Engineer: The target is acyl carrier protein from Enterobacteriaceae: MVNREIVMDYILSCLQDLVENGVEIKPDSDLVNDLGLESIKVMDLLMMLEDRFDISIPINILLDVKTPAQLMETLLPWLENN

The starting binder is: MVALARALVESFGDRGADPDLSDEEFDRLFRETRARLRGVLAAVAGEPDEAREVAEDIDILDFKYEFLKRRRRRFARKARRRRNN

Co-folded model of the target and the binder:
């Protein structure tokens, strides 16, 4: 069963690999403005999620997502219904 | 005009995700959608807040295009790997 903790832990783990050393990563950190991710790195994060959970994220639902917490909240209902 | 811009971006996100599109059809859909958005931007150029919103929609379209393009490449690699076993 995919749950909130599993999804959040994975997102934060992926971000450790994508974000520069020394930058603090919190669930409310802005992916671009706080963590400094370029669009390519955001795309890498999304790809890692697709591979980990074996899904194709409906890209239109990600329009307003700016933080790891928002990403988890947006994806979790989708994952539970699939 | 701002509502039209958002609708164009959402339409691309839906239609561009169709796995049956050829690469040429996918690229043409993007170019056509982007051209329409630039037309909307030109139509609202005298309205700063609306122009900003439409410019943001163009950025969102570009992000969706690149993400879907990467997904298409990744899927093609997985299919080749299975056939080459």
């Amino acid at each position: 069963m995919v749950n909130r903790e599993i999804v959040m832990d994975y997102i934060l783990s992926c971000l450790q690999d994508l974000v520069e050393n020394g930058v603090e990563i919190k669930p409310d950190s802005d992916l671009v403005n706080d963590l400094g991710l370029e669009s390519i790195k955001v795309m890498d994060l999304l790809m890692m999620l697709e591979d980990r959970f074996d899904i194709s994220i409906p890209i239109n639902i990600l329009l307003d997502v700016k933080t790891p917490a928002q990403l988890m909240e947006t994806l979790l209902p989708w994952l539970e219904n699939n | 005009m701002v509502a039209l811009a958002r609708a164009l971006v959402e339409s691309f996100g839906d239609r561009g995700a169709d796995p049956d599109l050829s690469d040429e059809e996918f690229d043409r859909l993007f170019r056509e959608t982007r051209a329409r958005l630039r037309g909307v931007l030109a139509a609202v150029a005298g309205e700063p807040d609306e122009a900003r919103e439409v410019a943001e929609d163009i950025d969102i379209l570009d992000f969706k295009y690149e993400f879907l393009k990467r997904r298409r490449r990744r899927f093609a690699r997985k299919a080749r790997r299975r056939r080459n076993n």

Analyst: All structures and binding effects here are computed, and none has been tested experimentally.

Engineer: Is the binder variant E10W/K64H/E66K predicted to strengthen or weaken binding?

Analyst: To strengthen it, so it becomes the working design. In the binder's first helix, W10 keeps the backbone hydrogen bond to target N60 and adds packing against N60 and L63. In the third helix, H64 stays against target I59, trading a hydrogen bond to N60 for contact with L63. Position 66 touches target M43 either way. Better coverage of hydrophobic L63 may help, though no mutation is isolated.

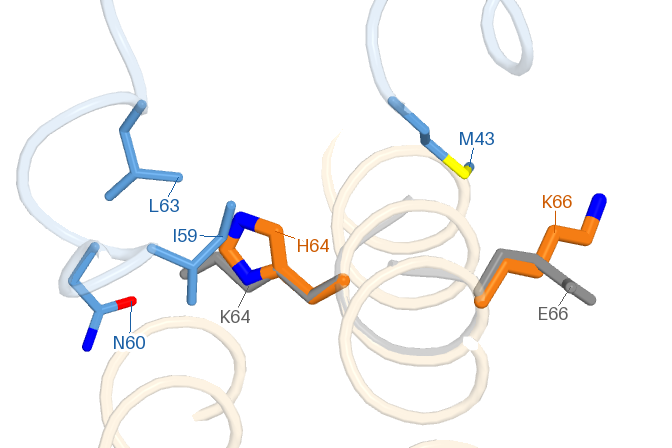
K64H and E66K near target M43, I59, N60 and L63, with old side chains gray, new ones orange and target residues blue. Only one of the repeated predictions is pictured each time, with dashes for its possible hydrogen bonds; only those that persist from model to model count as bonds in the text.

Engineer: Does the binder attach better after H64Q/R77E?

Analyst: No, about as before in the prediction, so the working design stands. Q64 loses target L63 but hydrogen-bonds to N60, perhaps an even exchange. Position 77 has no steady contact either way.

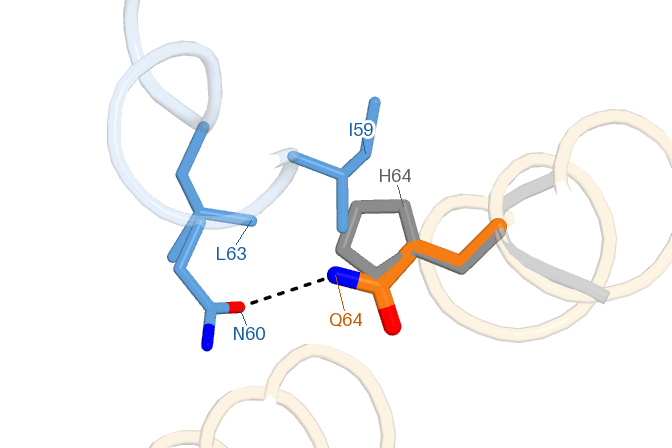
H64Q beside target I59, N60 and L63.

Engineer: V9A/I60L/K66V would impair recognition of the target. True?

Analyst: True, predicted recognition is severely impaired, with no reliable bound arrangement. Binder V9 and I60 only graze target L63, V9 also brushes N60, and K66 rests on M43. These modest contacts don't explain such a loss.

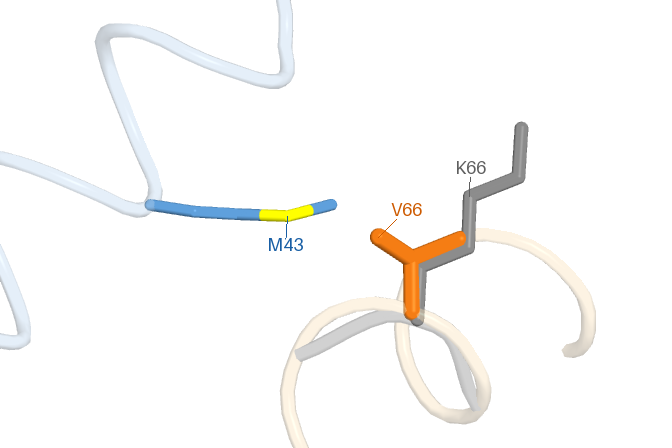
K66V beside target M43.

Engineer: Does R6E/F63M impair binding?

Analyst: Yes, drastically in the model, which finds no dependable placement. Binder R6 hardly reaches target L63, but F63 sits against S39, V42, M43 and L46 on a target helix. Flexible methionine may fill that largely hydrophobic patch less well than a flat ring.

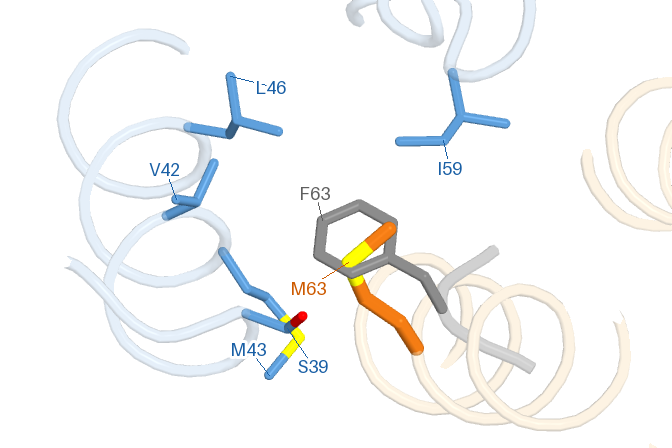
F63M among target S39, V42, M43, L46 and I59.

Engineer: After D14G/K66N/R74E, does binding go down?

Analyst: Yes, it is predicted to go down. Binder position 14 still skims target N60, and 66 still meets M43. E74 stays against target M47 but loses arginine's salt bridge to D51. Placing a negative charge near that acid is a plausible cause.

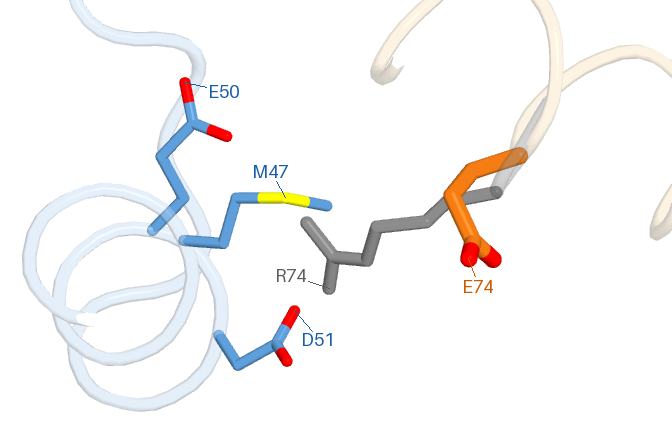
R74E near target M47, E50 and D51.

Engineer: Is binding impaired by F63Y/H64Q?

Analyst: Yes, predicted binding falls sharply, and the complex becomes uncertain. Q64 was tolerated earlier, which points toward Y63. Its added hydroxyl may be hard to accommodate where phenylalanine meets target V42, M43 and L46.

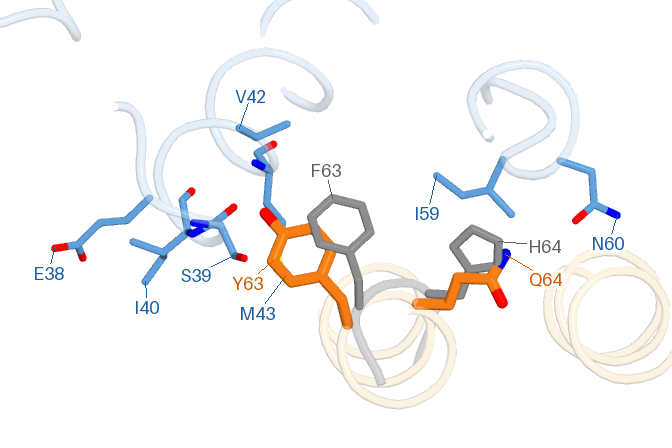
F63Y and H64Q, overlaid on the earlier design's pose, near target S39, V42, M43, I59 and N60.

Engineer: Is D14E/K78M predicted to strengthen or weaken binding?

Analyst: To weaken it. Binder E14, like the aspartate, only brushes target N60. Uncharged M78 loses lysine's salt bridge to target D51 and has no steady contact, again suggesting that this acid favors positive partners.

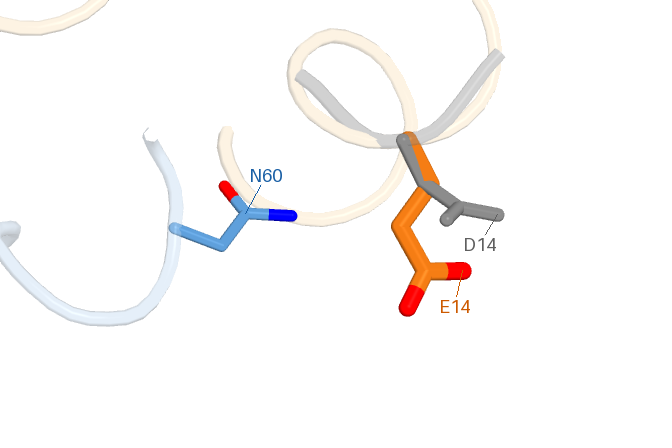
D14E beside target N60.

Engineer: Does the binder attach better after F63L/R71K?

Analyst: No, it is expected to attach far less well, without a trustworthy pose. Leucine offers the target's M43 patch less surface than phenylalanine. Binder R71 forms a salt bridge with target E50, lies against S56 and hydrogen-bonds to the I57 backbone. Lysine keeps the charge but lacks arginine's reach and branched tip. Either change could be responsible.

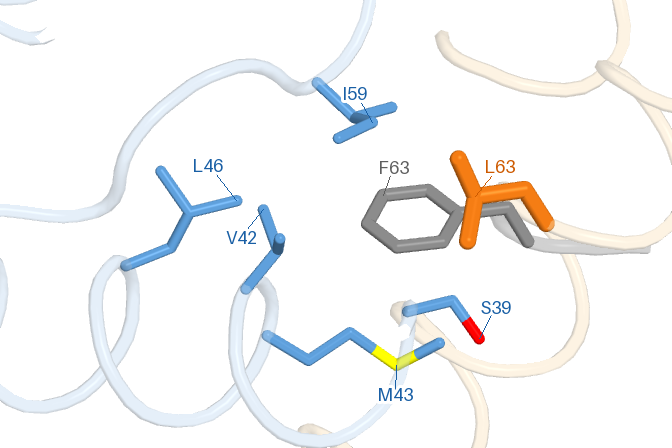
F63L among target S39, V42, M43, L46 and I59.

Engineer: D14P/R71Y would impair recognition. True?

Analyst: True, and heavily so in the prediction, which yields no convincing complex. Tyrosine cannot replace the salt bridge to target E50. Binder position 14 has little contact to lose, but proline could distort the first helix.

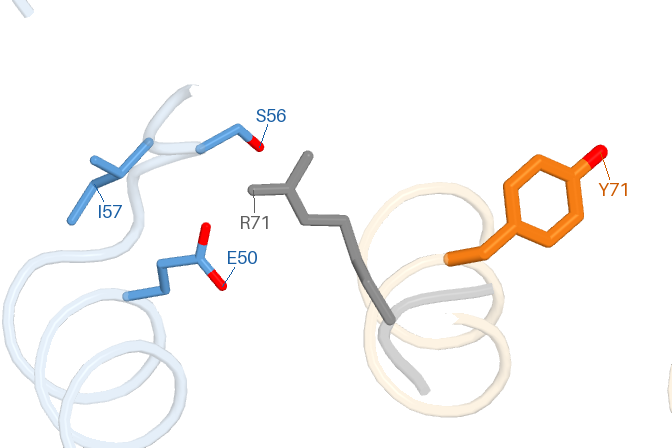
R71Y near target E50, S56 and I57.

Engineer: Does W10F/G13S impair binding?

Analyst: No, predicted binding stays about the same, and the working design is unchanged. F10 preserves tryptophan's contacts with target N60 and L63, so a smaller ring seems adequate. Binder position 13 still grazes target I59 and N60, while H64 slips off L63.

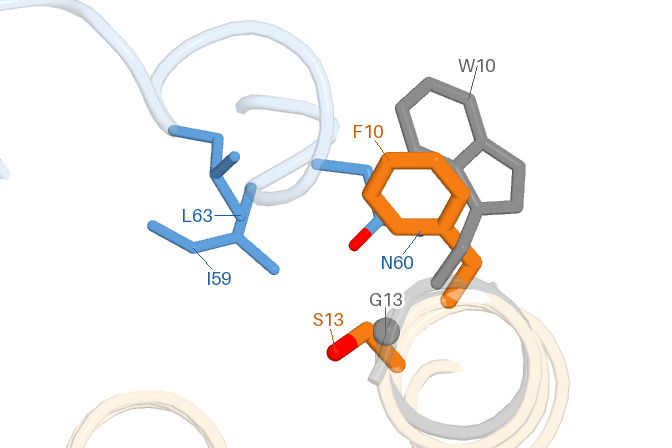
W10F and G13S near target I59, N60 and L63.

Engineer: After A3E/W10D/G13A, does binding go down?

Analyst: Yes, steeply in the model, with no clear docking position. Binder A3 has no steady contact and G13 very little. Replacing the ring that covers target L63 with a short, charged aspartate is the likeliest cause.

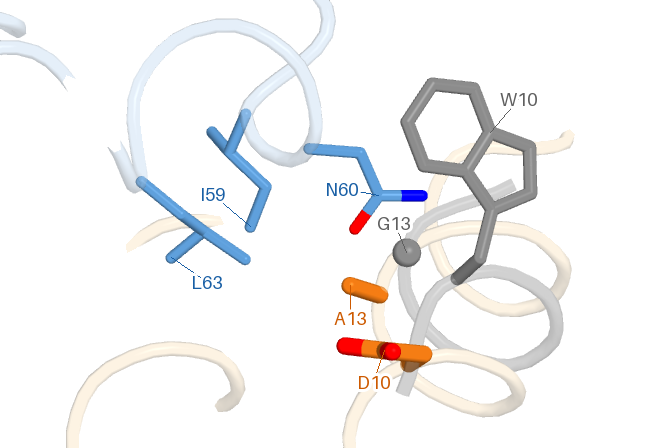
W10D and G13A near target I59, N60 and L63.

Engineer: Is binding impaired by H64V/R71L?

Analyst: Yes, computed binding is much poorer and the pose unreliable. Valine may be too short to span target I59 and L63 as histidine does. Leucine's side chain can neither pair with target E50 nor hydrogen-bond to the I57 backbone.

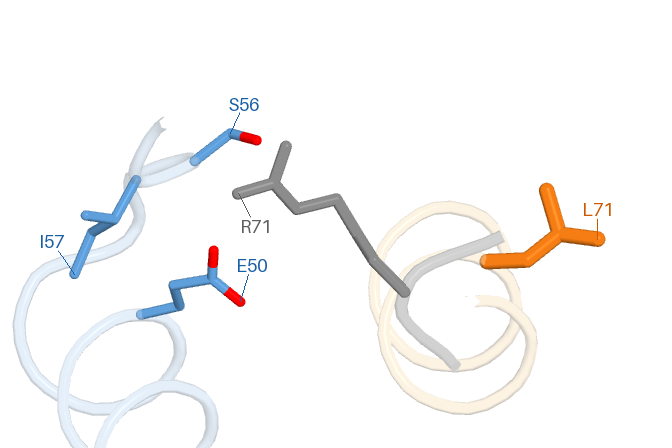
R71L near target E50, S56 and I57.

Engineer: Is F67Q/R70I/R71G predicted to strengthen or weaken binding?

Analyst: To weaken it greatly, leaving no credible complex. Binder F67 nestles against target M43, L46, M47, E50 and I59, a mostly nonpolar surface ill suited to glutamine. R70 lies across M43 and M47 and pairs with target D44. Both arginines' charges disappear along with the ring, so the causes can't be separated.

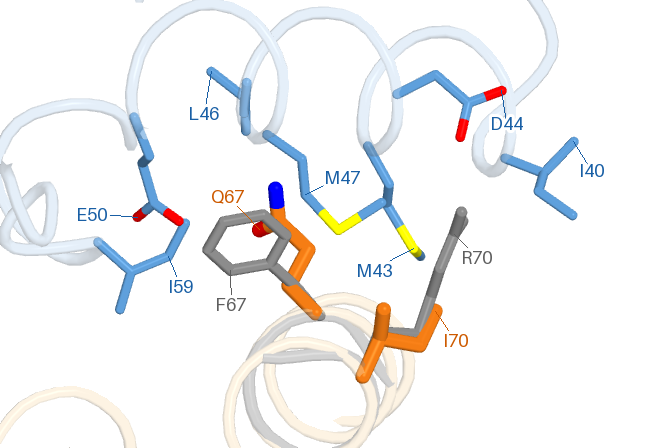
R70I and F67Q, overlaid on the earlier design's pose, near target M43, D44, L46, M47, E50 and I59.

Engineer: Does the binder attach better after W10S/F63L/R71V?

Analyst: No, predicted attachment is far worse, with no settled pose. The binder gives up the rings facing target L63 and M43, plus the arginine paired with E50. Smaller side chains probably leave these sites poorly covered.

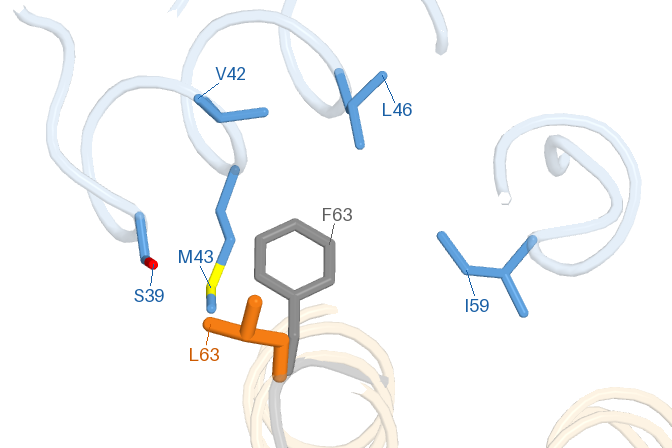
F63L, overlaid on the earlier design's pose, among target S39, V42, M43, L46 and I59.

Engineer: K66E/F75R would impair recognition. True?

Analyst: Not true; predicted recognition improves, and this becomes the working design. Binder position 66 returns to glutamate, still against target M43, though R70 loses its M43 contact. F75 only skimmed target S56, whereas R75 hydrogen-bonds to it and forms a salt bridge with E50. Arginine plausibly suits this polar edge better, but E66 may contribute too.

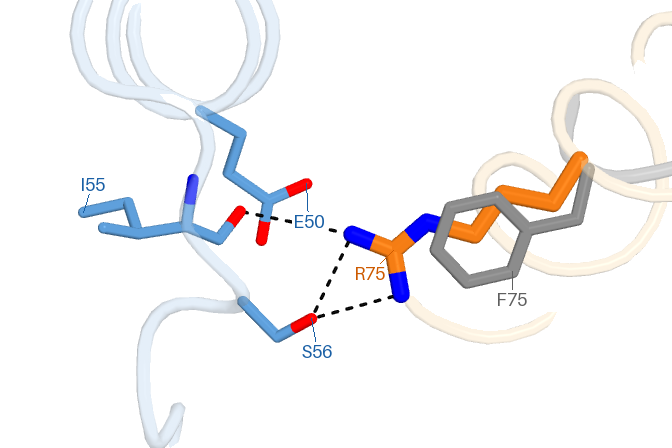
F75R near target E50, I55 and S56.

Engineer: Does H64Y/L68F impair binding?

Analyst: No, it improves modeled binding and is carried forward. Y64 keeps histidine's packing on target I59 and L63, and adds packing and a hydrogen bond with N60. F68 reaches I59, where leucine had no steady contact. Elsewhere, binder D14 hydrogen-bonds to N60, R70 regains M43, and R74 hydrogen-bonds to the target's M47 backbone. The larger rings may seat the whole binder more snugly.

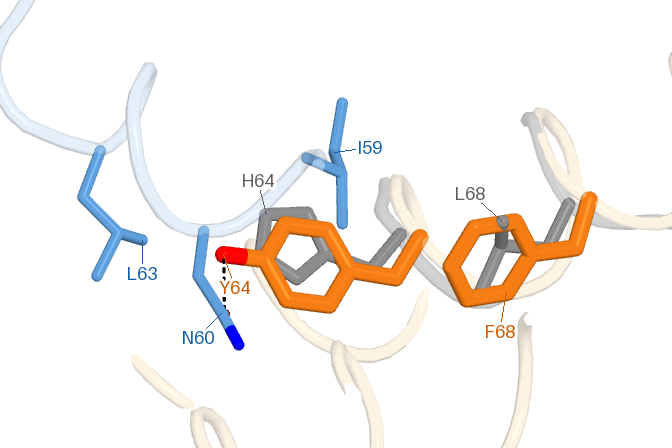
H64Y and L68F near target I59, N60 and L63.

Engineer: After L61F/Y64F, does binding go down?

Analyst: Yes, the predicted drop is large. F64 retains the packing but, lacking a hydroxyl, loses the hydrogen bond to target N60. Binder D14 also loses its N60 bond, and F67 and R74 lose packing on target M47 and D51, respectively. The hydroxyl may matter in this design, although F61, which like leucine makes no steady target contact, could disturb the binder's own packing.

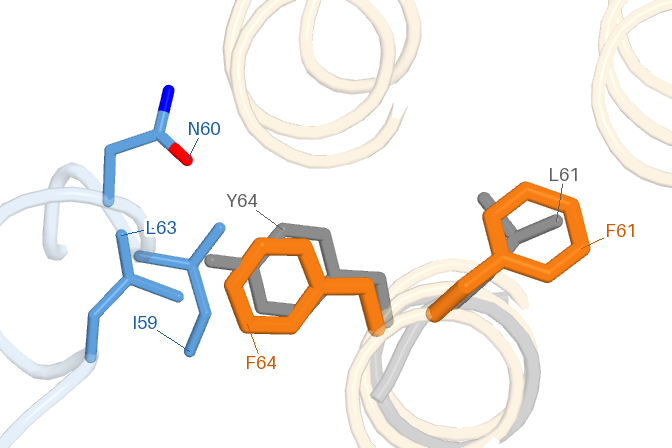
Y64F and L61F near target I59, N60 and L63.

Engineer: Which design is best overall?

Analyst: The one carrying E10W/K64Y/L68F/F75R relative to the start. It is predicted to bind far better, with a confidently modeled interface: MVALARALVWSFGDRGADPDLSDEEFDRLFRETRARLRGVLAAVAGEPDEAREVAEDIDILDFYYEFFKRRRRRRARKARRRRNN

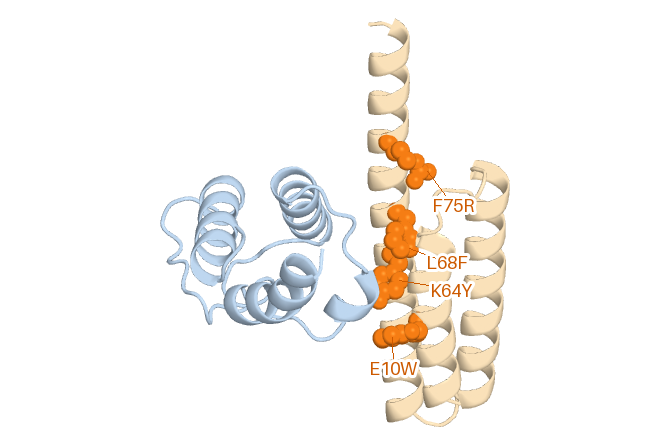
The final complex, with the target pale blue, the binder pale orange and side chains that differ from the start as orange spheres.

Engineer: What does this target want from a binder?

Analyst: The predictions favor an aromatic center with positive charges alongside. Binder F63 and F67 cover the target's hydrophobic patch around M43 and L46. The target's I59, N60 and L63 suit tryptophan or phenylalanine at binder position 10, phenylalanine at 68, and tyrosine at 64, which both packs and hydrogen-bonds. Binder R70, R71 and R74 pair with target D44, E50 and D51. Keeping K78 and R75 also looks favorable, though neither is among the final model's main contacts.

The predictions argue against replacing F63 or R71, even conservatively, putting small polar residues at 10 or 67, or removing positive charge near target D51. Since the mutations come in groups, these preferences remain inferences.